Interviewer: The target is acylphosphatase: MKSNEKTIMHATINVYGHVQGVSFRAYTRRKAQELDLKGYVKNLRDGTVLIEVEGPKDKIKQLYEWAKTSGSPASEVSGADISWSAQLKNYKIFQIELF

The starting binder is an antibody Fv: VH: QVQLVQSGAEVKKPGASVKVSCKASGYRFGSYDMSWVRQAPGQGLEWMGVIFANGYTNYAQKLQGRVTMTTDTSTSTAYMELRSLRSDDTAVYYCARSEDDVLEVWGQGTTVTVSS VL: DIQMTQSPSSLSASVGDRVTITCRASEDIDKLLSWYQQKPGKAPKLLIYAASKLQTGVPSRFSGSGSGTDFTLTISSLQPEDFATYYCQQFYQPTTFGQGTKLEIK

Where do they meet?

Designer: Numbering sequentially along each chain, the heavy-chain loops reach target G17 to G21, R25, N43, R45, L98 and F99. The light-chain loops cover target A26, R29 and Q95 to L98. Every structure and binding outcome here is a computed prediction, not a measurement.

Interviewer: What does heavy-chain V102I do?

Designer: It is predicted to be neutral, so the parent sequence stays. Valine rests against target F99, whereas isoleucine only grazes target L98, and light-chain Y49 also loses F99.

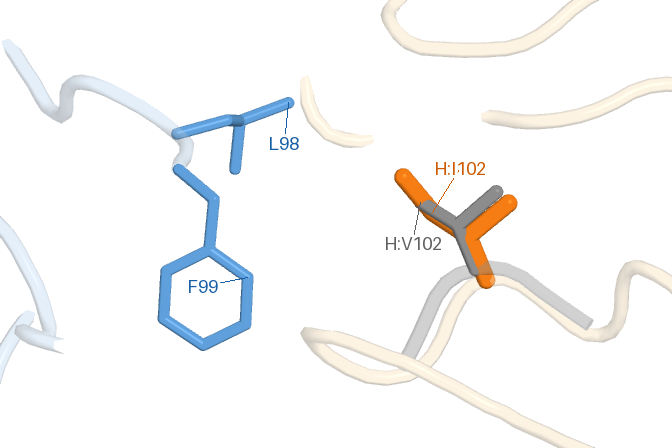
Heavy-chain V102I near target L98 and F99, with the old side chain gray, the new orange and target residues blue. Throughout, dashed lines are the polar contacts of just the one model drawn; only those that persist from model to model count as bonds in the text.

Interviewer: And heavy-chain D100T with light-chain L32M?

Designer: That mutant scores below the parent sequence. The CDR-H3 aspartate forms a salt bridge with target R25, hydrogen-bonds to N43 and the F99 backbone, and touches L98 and F99. Uncharged threonine only leans on F99. Methionine preserves leucine's contacts with target I96 and L98, making D100T the likelier cause.

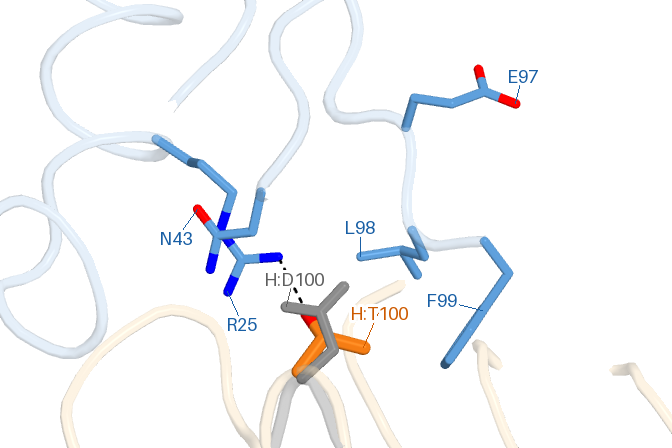
Heavy-chain D100T with target R25, N43, L98 and F99.

Interviewer: What about light-chain D28I and L32I?

Designer: Predicted binding is much weaker. In CDR-L1, D28 gives up its salt bridge to target R29, while isoleucine at 32 holds target I96 but misses L98. Either loss could matter.

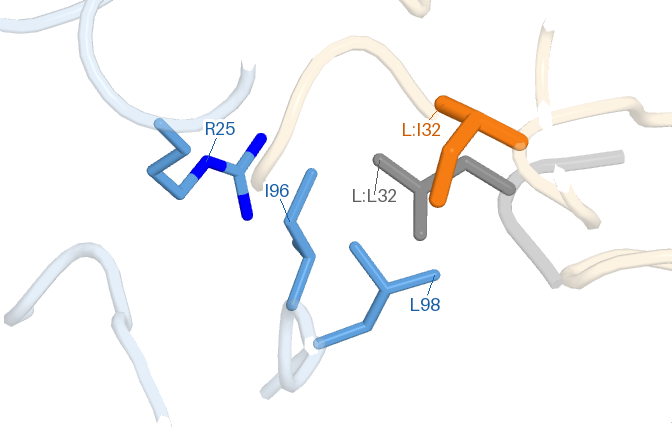
Light-chain L32I with target R25, I96 and L98.

Interviewer: How does heavy-chain S31E fare?

Designer: It is predicted to be tolerated, without gain, and is left behind. The CDR-H1 serine just brushes target R45, and glutamate finds no stable partner despite that nearby positive charge.

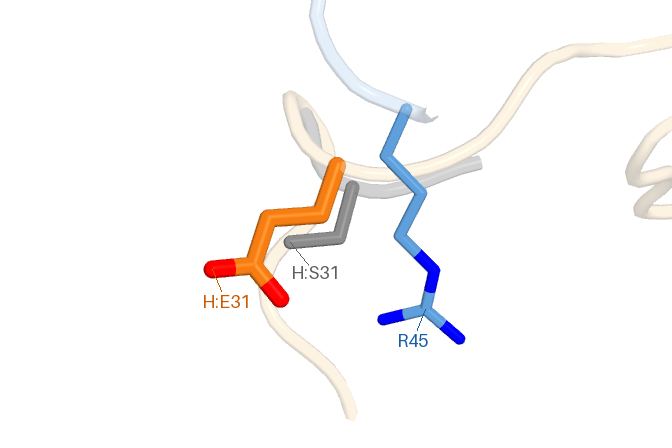
Heavy-chain S31E near target R45.

Interviewer: Take heavy-chain E99R and D101E with light-chain D30A.

Designer: The combination is predicted to be advantageous and becomes the parent sequence. The contacts don't readily explain it. Arginine replaces a salt bridge to target R45 with like-charge contact, while still touching F99. E101 skims target G21, and alanine surrenders D30's salt bridge to target R29 and hydrogen bond to the I96 backbone. No single mutation can take the credit.

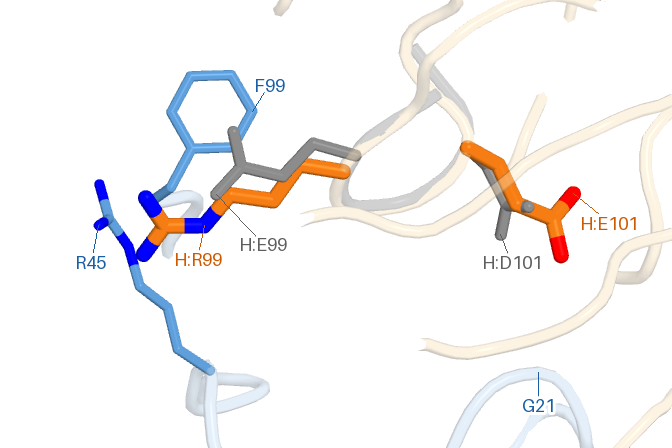
Heavy-chain E99R and D101E with target G21, R45 and F99.

Interviewer: What follows from heavy-chain R99I?

Designer: It is expected to hurt. Isoleucine keeps target F99 but loses R45, and heavy-chain V102 and light-chain Y49 both leave F99. Arginine's long side chain may provide packing that outweighs the charge repulsion.

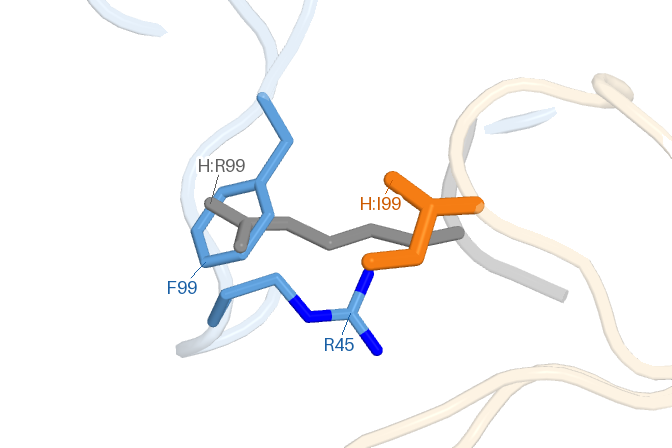
Heavy-chain R99I with target R45 and F99.

Interviewer: And heavy-chain Y56L, R99K and E101K?

Designer: Together they are predicted to be severely damaging. In CDR-H2, leucine retains target H18 but loses tyrosine's contact with G17. K99 brings positive charge near target R45 without arginine's packing, and K101 still only skims G21. New light-chain polar contacts with target Y27 and R30 evidently don't compensate.

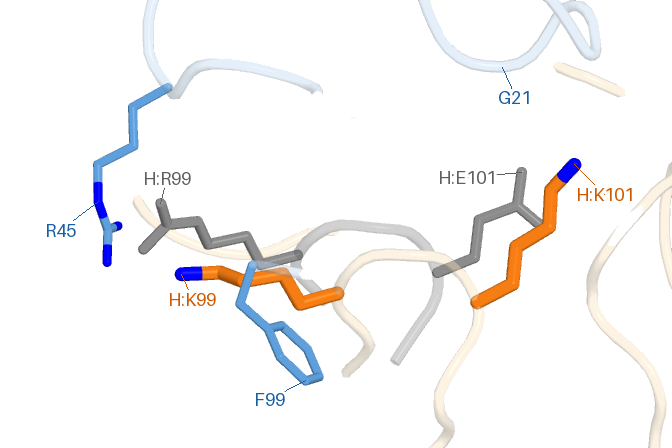
Heavy-chain R99K and E101K with target G21, R45 and F99.

Interviewer: How about heavy-chain Y56H with D100Q?

Designer: This mutant scores far below the parent sequence. Histidine leaves target G17 and H18 and merely grazes V22. Glutamine hydrogen-bonds to target R25 but cannot form a salt bridge, and the N43 hydrogen bond and L98 contact disappear.

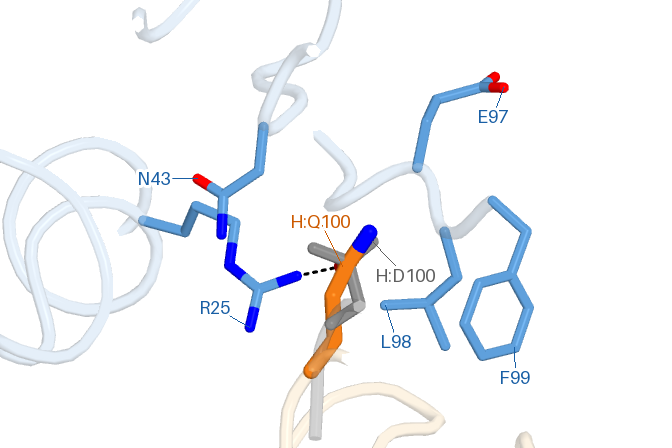
Heavy-chain D100Q with target R25, N43, L98 and F99.

Interviewer: Suppose we combine heavy-chain A53P and R99E with light-chain Q93I.

Designer: That is predicted to be strongly deleterious, although glutamate restores the salt bridge to target R45. Position 53 makes no lasting contact either way, and I93 brushes target A26 as well as S23. Proline might strain CDR-H2, but the contacts leave the cause open.

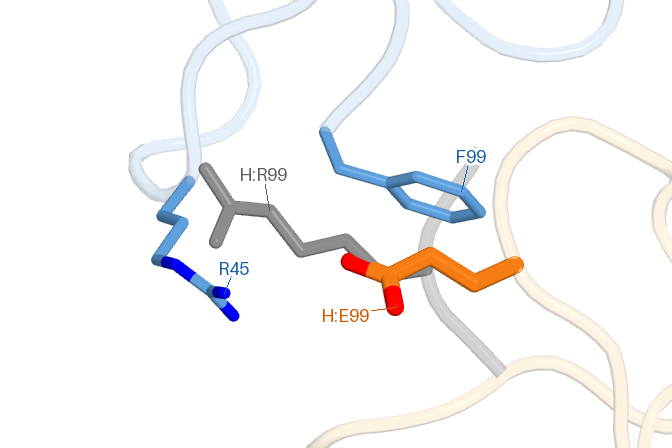
Heavy-chain R99E with target R45 and F99.

Interviewer: What of heavy-chain Y56E and N58Q with light-chain Y49N?

Designer: Predicted binding is far weaker, and the modelled placement is too uncertain to read new contacts. In the parent sequence, N58 hydrogen-bonds to target H18 and the Q20 and G21 backbone, Y56 covers G17 and H18, and framework Y49 meets F99. Disturbing these together may remove support on both sides of the site.

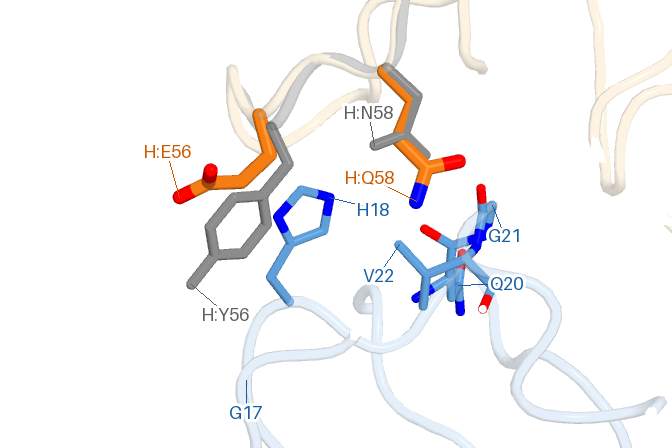
Heavy-chain N58Q and Y56E laid onto the parent sequence's pose, near target G17, H18, Q20 and G21.

Interviewer: And light-chain F91L?

Designer: It is expected to hurt. The CDR-L3 phenylalanine sits against target L98, which the smaller leucine hardly reaches. Hydrogen bonds from light-chain Y92 to target R29 and heavy-chain N58 to target G21 also vanish, suggesting that the ring helps seat the wider interface.

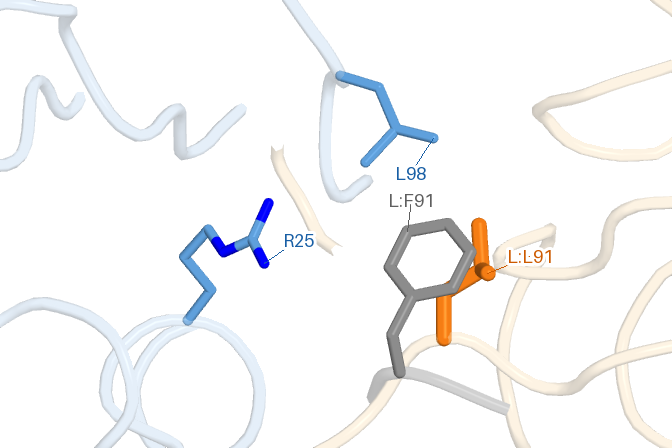
Light-chain F91L with target R25 and L98.

Interviewer: What about heavy-chain F52Y and R99L with light-chain Y92V?

Designer: The mutant scores far below the parent sequence. Y52 adds a hydrogen bond to the target G21 backbone, and L99 keeps R45 and F99. Valine, however, holds only target A26, losing tyrosine's I96 contact and R29 hydrogen bond. That is a plausible cause, though not isolated.

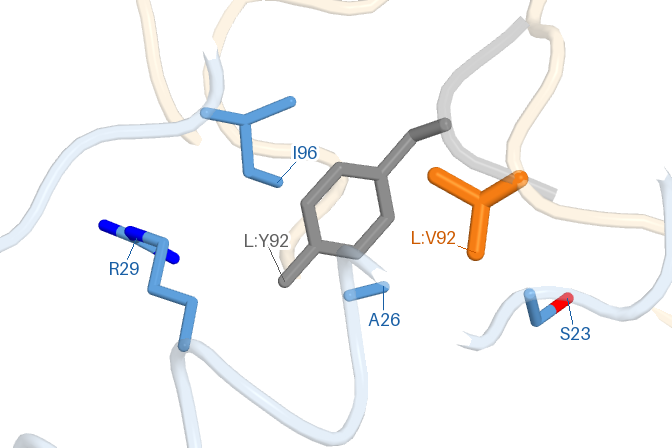
Light-chain Y92V with target A26, R29 and I96.

Interviewer: How does heavy-chain F52L do?

Designer: It is predicted to be beneficial and joins the parent sequence. Phenylalanine lies against target Q20 and G21, leucine against Q20 alone. A smaller side chain may fit this loop more comfortably, but the contacts don't establish why.

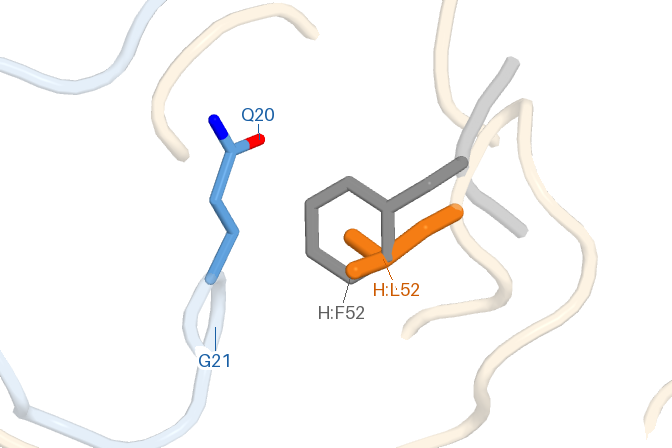
Heavy-chain F52L with target Q20 and G21.

Interviewer: And heavy-chain E104Q?

Designer: Predicted binding is essentially unchanged, so E104 stays. Both side chains only graze target F99, and the charge seems unimportant here.

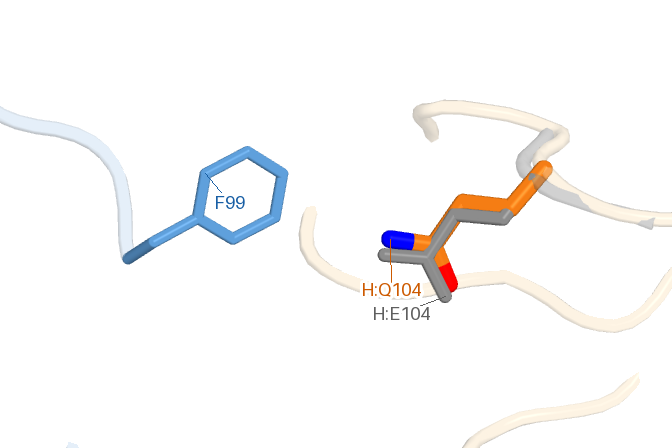
Heavy-chain E104Q near target F99.

Interviewer: What happens with light-chain K31N and P94G?

Designer: The pair is expected to help and is carried forward. K31 has no stable contact in this parent sequence, and asparagine just brushes target I96. Where proline grazed target S23, glycine's backbone hydrogen-bonds to it. Neighboring light-chain Q93 now lies against target Y27 and hydrogen-bonds to Y27 and R30. A more flexible CDR-L3 could explain this, though K31N may contribute.

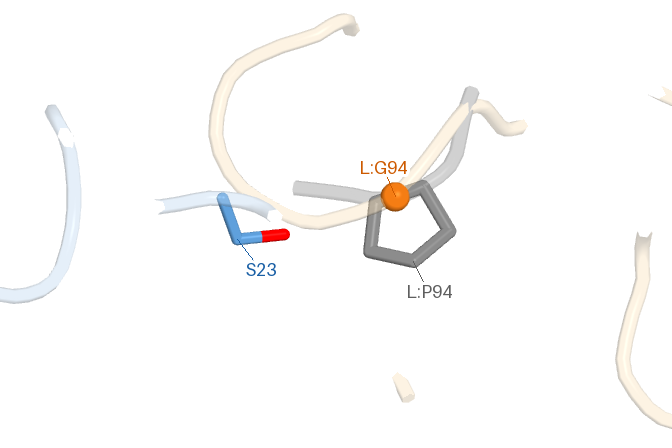
Light-chain P94G with target S23.

Interviewer: Consider heavy-chain V102I with light-chain F91Y and Q93I.

Designer: They are predicted to be neutral and aren't kept. I102 maintains contact with target F99, while Y91 loosens on L98. I93 gives up the hydrogen bonds to target Y27 and R30 but nestles against S23, A26 and Y27, so nonpolar contact may substitute.

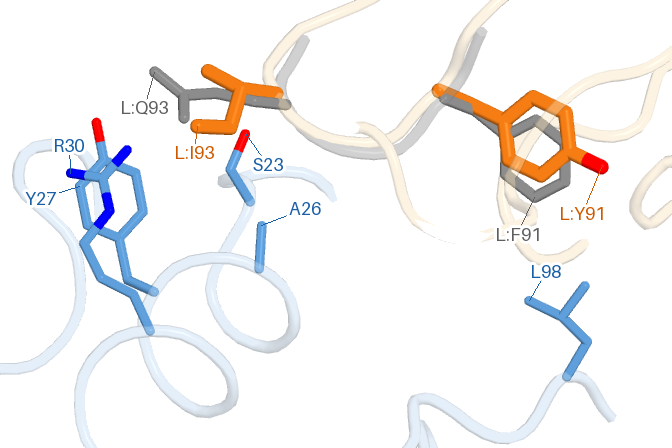
Light-chain Q93I and F91Y with target S23, A26, Y27, R30 and L98.

Interviewer: And heavy-chain Y56F with D100K?

Designer: This pair is predicted to be highly damaging. Phenylalanine preserves the contacts with target G17 and H18, which points toward D100K. Lysine hydrogen-bonds to the target N43 backbone, but the charge reversal breaks the R25 salt bridge. Heavy-chain E101 pairs with R25 instead, apparently without making up the loss.

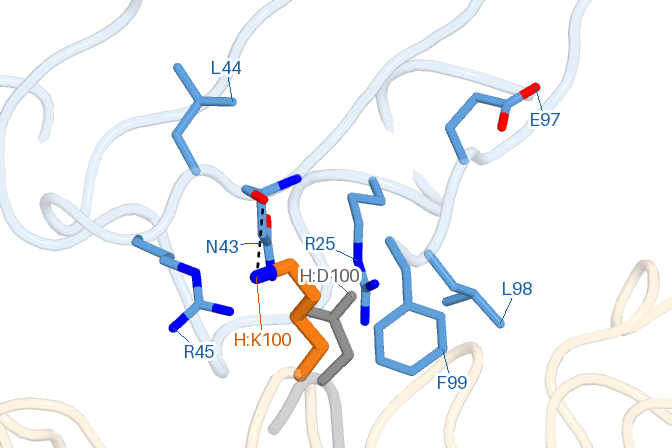
Heavy-chain D100K with target R25, N43, L98 and F99.

Interviewer: Which design comes out best?

Designer: The one with heavy-chain F52L, E99R and D101E and light-chain D30A, K31N and P94G. Its predicted binding is far stronger than the start's, with a confidently modelled interface: VH: QVQLVQSGAEVKKPGASVKVSCKASGYRFGSYDMSWVRQAPGQGLEWMGVILANGYTNYAQKLQGRVTMTTDTSTSTAYMELRSLRSDDTAVYYCARSRDEVLEVWGQGTTVTVSS VL: DIQMTQSPSSLSASVGDRVTITCRASEDIANLLSWYQQKPGKAPKLLIYAASKLQTGVPSRFSGSGSGTDFTLTISSLQPEDFATYYCQQFYQGTTFGQGTKLEIK

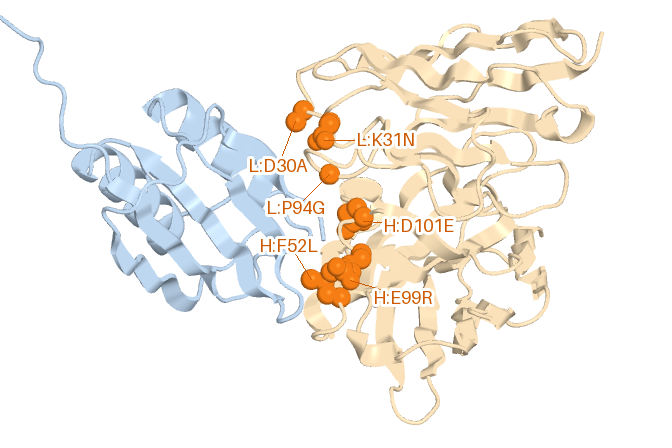
The final complex, with the target pale blue, the binder pale orange and side chains that differ from the start as orange spheres.

Interviewer: So what does this target want from a binder?

Designer: The predictions favor aspartate at heavy-chain 100, facing target R25 and N43. Every mutant replacing it scores lower, though each carries another mutation. They also favor hydrophobic cover for target I96, L98 and F99 from light-chain L32, Y49, F91 and Y92 and heavy-chain V102. Acidic light-chain E27 and D28 meet target R30 and R29.

Along target G17 to G21, the favored arrangement is heavy-chain leucine at 52, a ring like tyrosine's at 56 and hydrogen-bonding asparagine at 58. Light-chain G94 suits target S23, with polar or nonpolar contact possible at 93.

Avoid removing the charge at heavy-chain 100 or shrinking the CDR-L3 aromatics, and don't assume every target arginine needs an acidic partner. Beside target R45, the best predicted design has another arginine, heavy-chain R99.